User: How does a binder fit a surface where acidic and basic side chains lie side by side among aromatic rings, so that a charge attracted to one neighbor may be repelled by another? The target is [ribosomal protein bS18]-alanine N-acetyltransferase from Fastidiosibacteraceae, and the binder is a 94-residue minibinder.

Target sequence: MTINIRLAQTKDVPALIEIENALFNGDKLSKAQFYYHIRSLKNELFVAYEHHEITGYILLFIHRHSARIYSLAVSPNHQGKGIACELMMHTIHHLGANIRNVFLEVNTNNLKAIHLYQKLGFGVSKTIHNYYDNGDSAYRMKKALTQT

Starting binder: MTLRSVTLEAIPDGGLYYARVEFETDEESYELETDRFEKPTSRDDIGQILLDERIRLSNGDIAYVEIFHRSYNHVEAIVEIDDGEAIHAFAEIR

Computed backbone of the complex, before any changes:
Amino acid sequence: MTINIRLAQTKDVPALIEIENALFNGDKLSKAQFYYHIRSLKNELFVAYEHHEITGYILLFIHRHSARIYSLAVSPNHQGKGIACELMMHTIHHLGANIRNVFLEVNTNNLKAIHLYQKLGFGVSKTIHNYYDNGDSAYRMKKALTQT
Amino acid sequence: MTLRSVTLEAIPDGGLYYARVEFETDEESYELETDRFEKPTSRDDIGQILLDERIRLSNGDIAYVEIFHRSYNHVEAIVEIDDGEAIHAFAEIR
Repeated sequence: MTINIRLAQTKDVPALIEIENALFNGDKLSKAQFYYHIRSLKNELFVAYEHHEITGYILLFIHRHSARIYSLAVSPNHQGKGIACELMMHTIHHLGANIRNVFLEVNTNNLKAIHLYQKLGFGVSKTIHNYYDNGDSAYRMKKALTQT
Repeated sequence: MTLRSVTLEAIPDGGLYYARVEFETDEESYELETDRFEKPTSRDDIGQILLDERIRLSNGDIAYVEIFHRSYNHVEAIVEIDDGEAIHAFAEIR
């Protein structure tokens, strides 16, 4: 077990850009935005790493009692190793006690991701039409964290 | 106070947009508007906060209101009163 997860640091930005370039064709988070998210008190950006190589990241936006997974990416060279699942479990486990719900959106056609999220306790709460730039729909999925 | 409903509109205005959120409690209703914004053109614009306000209601409760870019084609509002359950509303940027 060599996969570790920590908060992103500014030194990680070149590797995060490489992951973005490898996964996304023209709709990528910029260098400036990665620096912004690393410095933000409202966002949490975690990286997965293995022997000093950044293998994936997860970006969450925090809104009082809700967290929203905005971006989750795994380097193509490290896919199929459960890194996305570990990133999600780690970050959800370390959310503040005041967080009651976690949300995400996923393309309705991305059955593999939907099944992963369902296994992690997310359920579909809404369909949002025309969500993506190409007009595809998204499911909003929700996981409740606190039983108070 | 109990949050009953949240409605959100994205309103075109001279090549730009603004968003209007209305929320209703069991006793009162409130309306807030963002400044003008452009429709997102890149992932960097997604998640950008357009409004982040705290409103003291007549009974002293605090309503928390946020509006942000949810996707290229949507804004989202989240409204929550004190520690009550939040209501999420979506509006398409036509």

Advisor: Each side chain has to be judged against its whole neighborhood. All structures and binding outcomes here are computational predictions, and none has been measured.

At the start, a binder loop carrying Arg43 meets target Glu20, Asp27 and Tyr70. The binder's fifth, sixth and seventh strands span the target from His63 and Arg64 to Tyr131 and Arg140. Each mutant is built on the best design so far, the incumbent, and compared with it.

User: What do Y64H and E66Q do?

Advisor: They are predicted to be harmless but no help, so the starting design stays. Both lie on strand 5. Histidine rests against target Arg64 as tyrosine does, while glutamine keeps contact with target His63 but loses the glutamate's hydrogen bond, which appears dispensable.

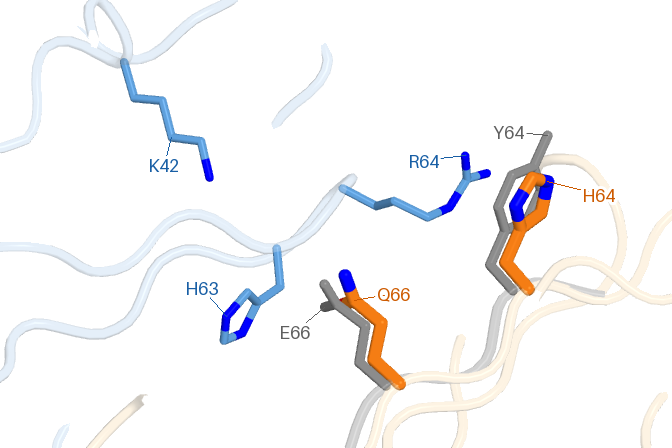
Y64H and E66Q near target Lys42, His63 and Arg64, with old side chains gray, new ones orange and target residues blue. Each close-up shows one of several predicted models, with close polar atoms joined by dashes; a bond that most other predictions lack is treated as absent in the text.

User: And G47Y with R70N?

Advisor: This mutant ranks far higher and becomes the incumbent. In the binder's loop, Gly47 only grazes target Phe61, whereas tyrosine lies against Phe61 and His63 and hydrogen-bonds to the latter. On strand 5, binder Arg70 forms a salt bridge with target Glu105 but sits near the positive Arg68 and Arg140. Asparagine removes that repulsion, hydrogen-bonds to target Glu105 and Tyr131, and keeps the backbone bond to Arg68. Added packing, relieved repulsion or both could explain the gain.

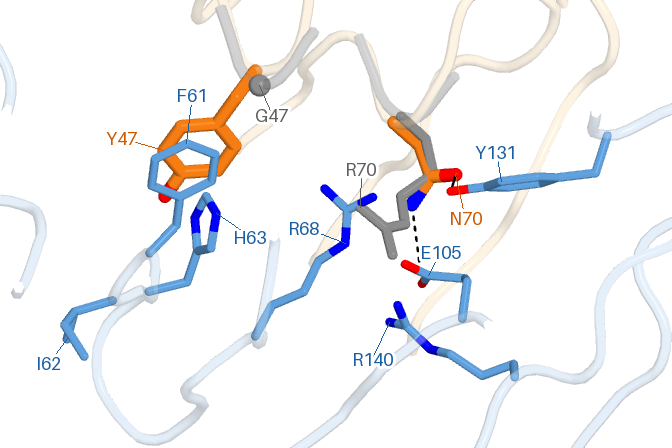
G47Y and R70N with target Phe61, His63, Arg68, Glu105, Tyr131 and Arg140.

User: What about Y72K and H74Y?

Advisor: The pair is predicted to boost binding and is carried forward. At binder loop position 72, lysine replaces tyrosine's hydrogen bond and packing with salt bridges to target Asp27 and Asp133. On strand 6, Tyr74 preserves histidine's contacts with target Ile128 and the His129 backbone and also reaches Tyr131. Elsewhere, binder Tyr47 gains contact with target Gln33 and Tyr36, while binder Asp83 loses its salt bridge to target Arg64. Neither change can be credited alone.

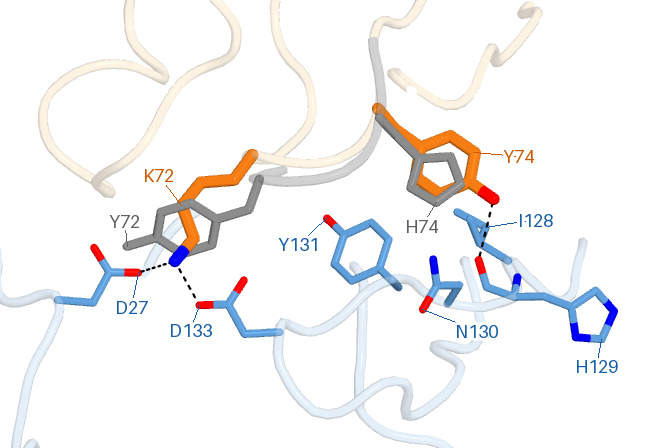
Y72K and H74Y with target Asp27, Ile128, His129, Tyr131 and Asp133.

User: How do N73I and I78Y fare?

Advisor: They are predicted to be very damaging, and the incumbent stays. Binder loop residue Asn73 hydrogen-bonds to the backbone of target Tyr131, and Ile78 on strand 6 sits against target His63. The mutant cannot be placed reliably on the target, so a lost polar bond or an oversized ring is only a guess at the cause.

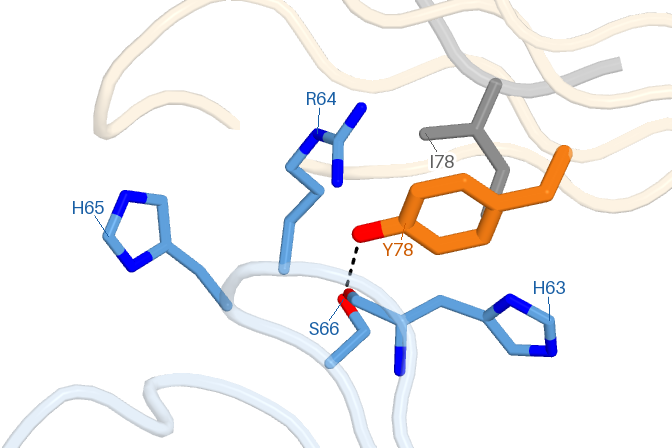
I78Y with target His63, Arg64, His65 and Ser66.

User: What happens with I46L and E66D?

Advisor: The ranking hardly moves, and neither is kept. Leucine in the binder's loop covers target Tyr70 as isoleucine does. The shorter aspartate on strand 5 scarcely reaches target His63, again suggesting that this hydrogen bond matters little.

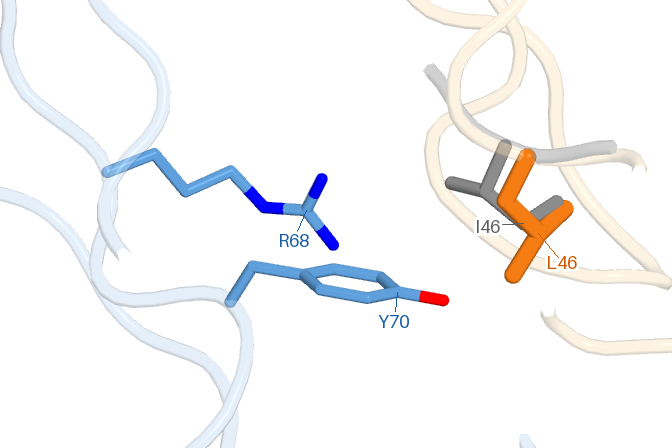
I46L beside target Arg68 and Tyr70.

User: And D44S with Y74F?

Advisor: These are predicted to be tolerated, without displacing the incumbent. Serine in the loop gives up aspartate's hydrogen bonds to target Ser30 and bonds through its backbone to target Gln33. Phenylalanine loses the bond to the target's His129 backbone but touches Ile128, Asn130 and Tyr131, so the ring may matter more than the hydroxyl. New contacts elsewhere, including binder Asn73 with target Asp133, could also compensate.

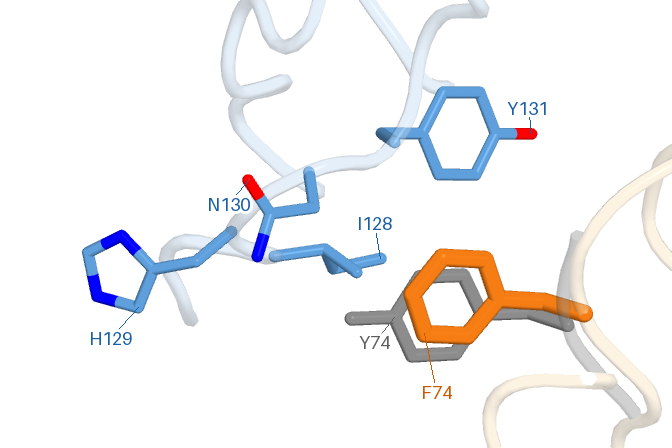
Y74F with target Ile128, His129, Asn130 and Tyr131.

User: What do D52E and E80Q bring?

Advisor: The mutant ranks about level, so the incumbent holds. On strand 4, the longer Glu52 reaches target Lys42 for a salt bridge. On strand 6, Gln80 trades a salt bridge with target Arg64 for a hydrogen bond and loses target His65, while binder Asp83 regains its pairing with that arginine. The gains and losses may cancel.

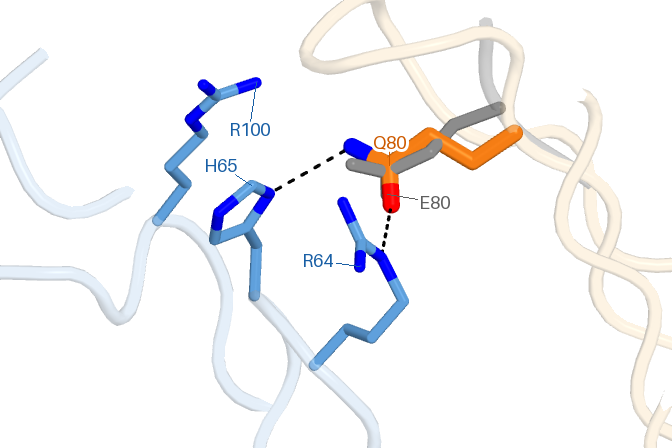
E80Q with target Arg64, His65 and Arg100.

User: What does Y74R do?

Advisor: It is expected to hurt binding greatly and is dropped. Arginine still touches target Ile128 but loses Tyr131 and the His129 backbone. Binder Asn70 and Asn73 also lose their bonds to target Tyr131. Since this change stands alone, it suggests that a ring at position 74 supports the surrounding network as well as its own contacts.

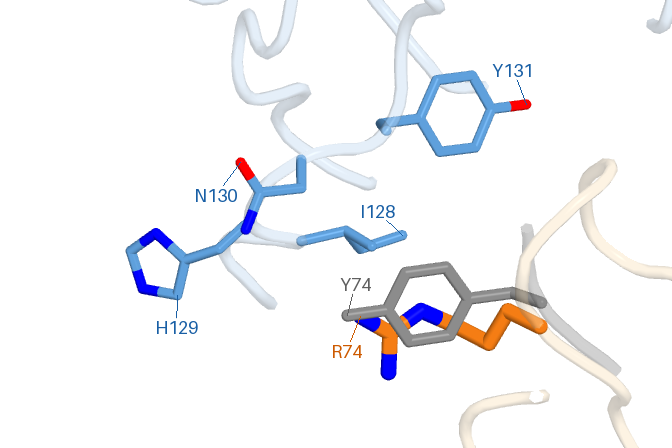
Y74R with target Ile128, His129, Asn130 and Tyr131.

User: How about R43D and E76Q?

Advisor: This mutant ranks far lower and is set aside. Binder Arg43 forms a salt bridge with target Glu20, hydrogen-bonds to target Asp27, Tyr70 and Ser71, and leans on Leu29. Aspartate retains only contact with target Asp27, placing two negative charges together. On strand 6, Gln76 forfeits the salt bridge to target Arg140, though it also removes a like charge near Glu105. Either change could be costly.

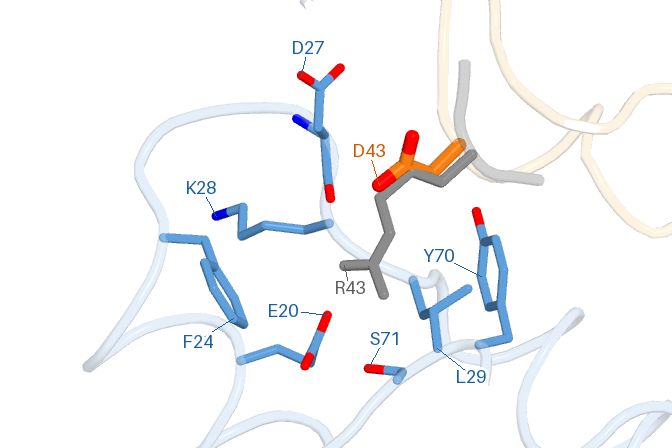
R43D with target Glu20, Asp27, Leu29, Tyr70 and Ser71.

User: And H69P?

Advisor: It is predicted to be advantageous and joins the incumbent. On strand 5, both histidine and proline only brush target Arg68, so the contacts do not explain the gain. Proline restricts the backbone and might steady the neighboring binder Asn70, but that is conjecture.

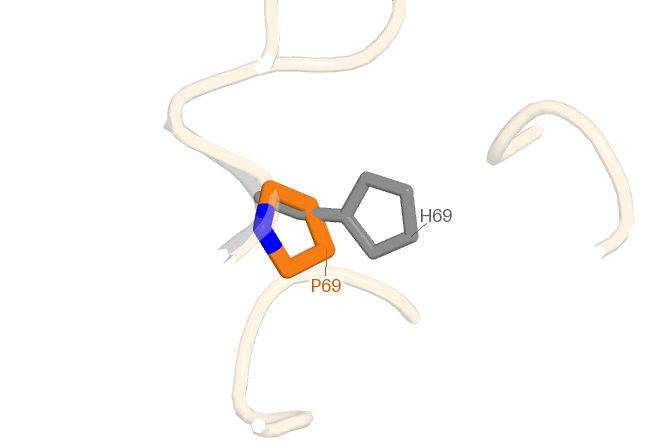
H69P, with no target residue close enough to be drawn.

User: What follows from R43H and N70D?

Advisor: They are predicted to diminish binding sharply, and neither is kept. Histidine makes contacts with target Asp27, Lys28, Leu29 and Tyr70 but lacks arginine's links to target Glu20 and Ser71. Binder Asp70 gains salt bridges to target Arg68 and Arg140, yet puts its charge beside Glu105. The new bridges apparently fail to offset the lost arginine, the repulsion or both.

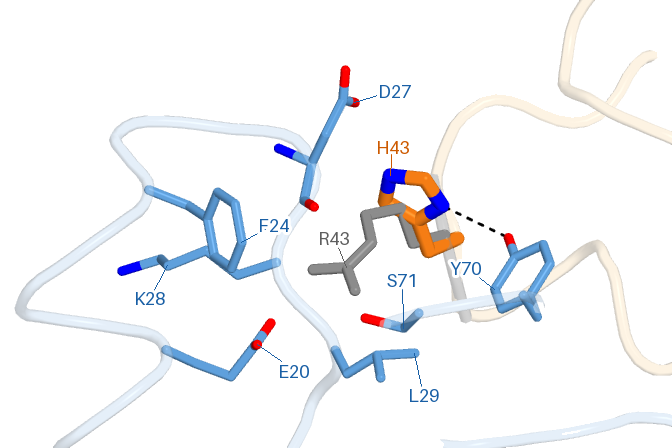
R43H with target Glu20, Asp27, Lys28, Leu29, Tyr70 and Ser71.

User: What about S71Q with E80K?

Advisor: The combination is predicted to be very harmful, leaving the incumbent in place. On strand 5, glutamine touches target Tyr131 as serine does, though binder Asn73 loses its bond to that residue's backbone. Binder Lys80 lies against target His65 but loses glutamate's hydrogen bond there and its salt bridge to Arg64. A positive charge plausibly suits this basic patch poorly, but the bulkier glutamine may contribute.

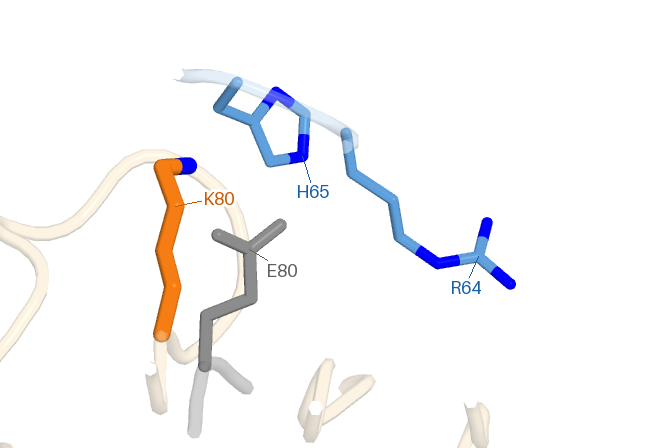
E80K beside target Arg64 and His65.

User: How do N70K and E92D compare with the incumbent?

Advisor: They rank far lower and are discarded. Lysine recreates the starting arginine's situation, with a salt bridge to target Glu105 and like charges nearby at Arg68 and Arg140. On strand 7, Asp92 loses only a marginal contact with target Asn130. Repulsion at binder position 70 is the likelier cause, although it is not isolated.

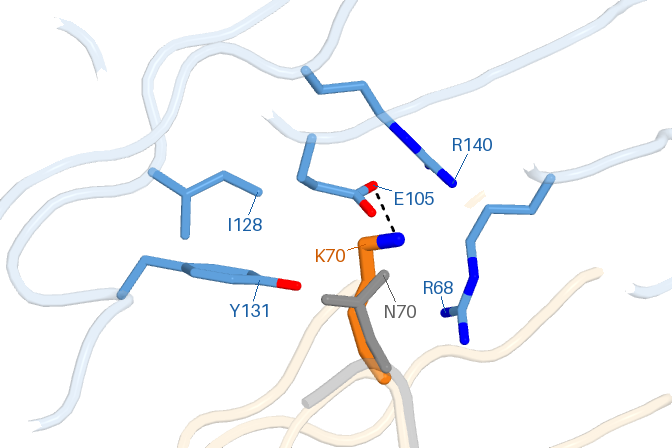
N70K with target Arg68, Glu105, Tyr131 and Arg140.

User: What does F23Y do?

Advisor: It is predicted to be neutral and is not adopted. Neither ring at this strand 2 position makes steady contact with the target, so the added hydroxyl has no evident partner there.

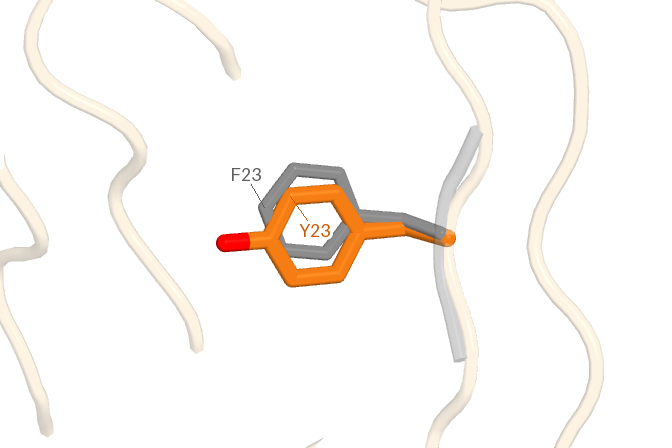
F23Y, with no target residue near enough to be shown.

User: And Y74F with E76V?

Advisor: Together they are expected to hurt, so the incumbent remains. Phenylalanine again keeps the ring contacts while losing the bond to target His129. Valine loses the salt bridge to target Arg140 and finds no steady replacement. Because Y74F is tolerated alongside D44S, suspicion falls on E76V, though the backgrounds differ.

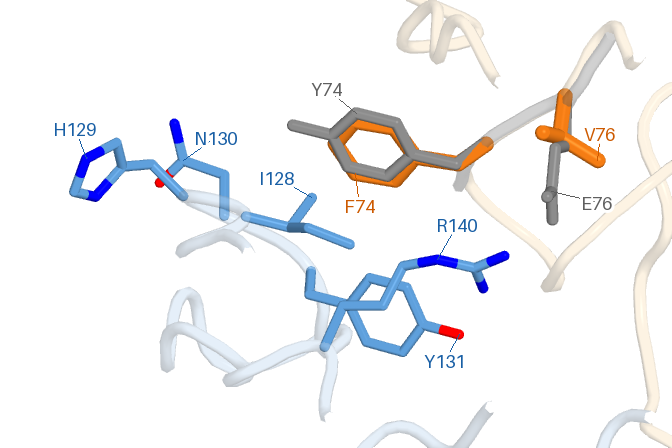
Y74F and E76V with target Ile128, His129, Tyr131 and Arg140.

User: What happens with I49A?

Advisor: It is predicted to be tolerated, with no gain to carry forward. This loop isoleucine only skims target His63, so trimming it removes little interface. Elsewhere, binder Asp52 gains a salt bridge to target Lys42, and binder Glu80 loses its hydrogen bond to target His65.

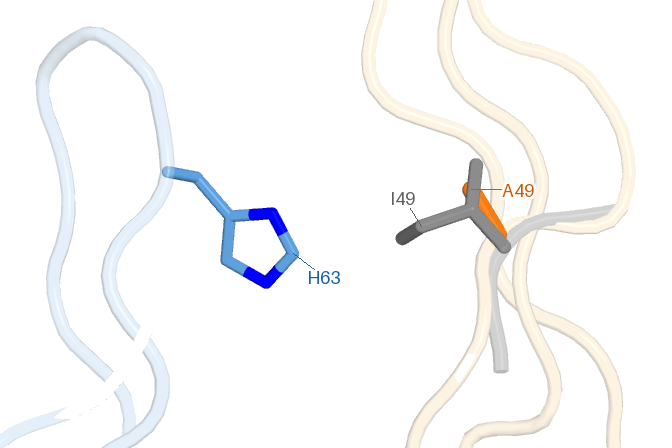
I49A near target His63.

User: Which design is best overall?

Advisor: The incumbent carrying G47Y, H69P, R70N, Y72K and H74Y ranks far higher than the start, and its interface is predicted with confidence.

Final binder: MTLRSVTLEAIPDGGLYYARVEFETDEESYELETDRFEKPTSRDDIYQILLDERIRLSNGDIAYVEIFPNSKNYVEAIVEIDDGEAIHAFAEIR

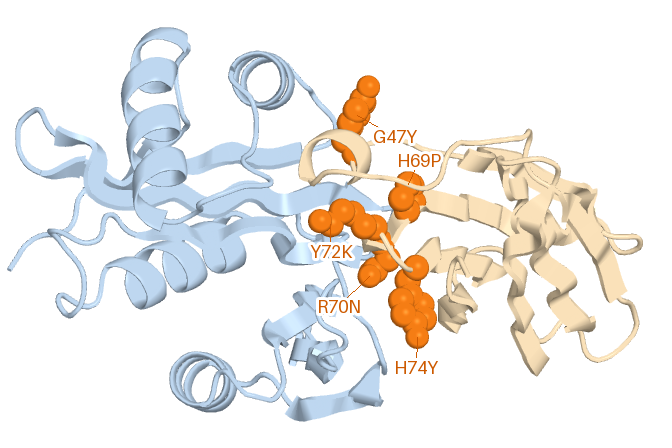
The whole final complex, with the target pale blue, the binder pale orange and side chains that differ from the start as orange spheres.

User: What does this target want from a binder?

Advisor: The predictions favor matching charge where the target's charge is clear. Binder Arg43 faces target Glu20, binder Lys72 faces target Asp27 and Asp133, and binder Glu80 faces target Arg64. Where target Arg68, Glu105 and Arg140 mix their charges, they favor a neutral hydrogen-bonding asparagine at binder position 70, with glutamate retained at 76 to reach that Arg140.

They also favor aromatic rings in the binder: one at 74 against target Ile128 and Tyr131, and tyrosine at 47, which ends up against target Gln33 and Tyr36. Proline at 69 is expected to help for reasons the contacts leave open, while binder positions 44, 46, 49, 52, 64 and 66 accept modest changes.

The predictions argue against arginine at binder position 74. Less certainly, because the changes come in pairs, they argue against replacing Arg43 or Glu76, combining isoleucine at 73 with tyrosine at 78, placing lysine at 80, or putting either charge at 70.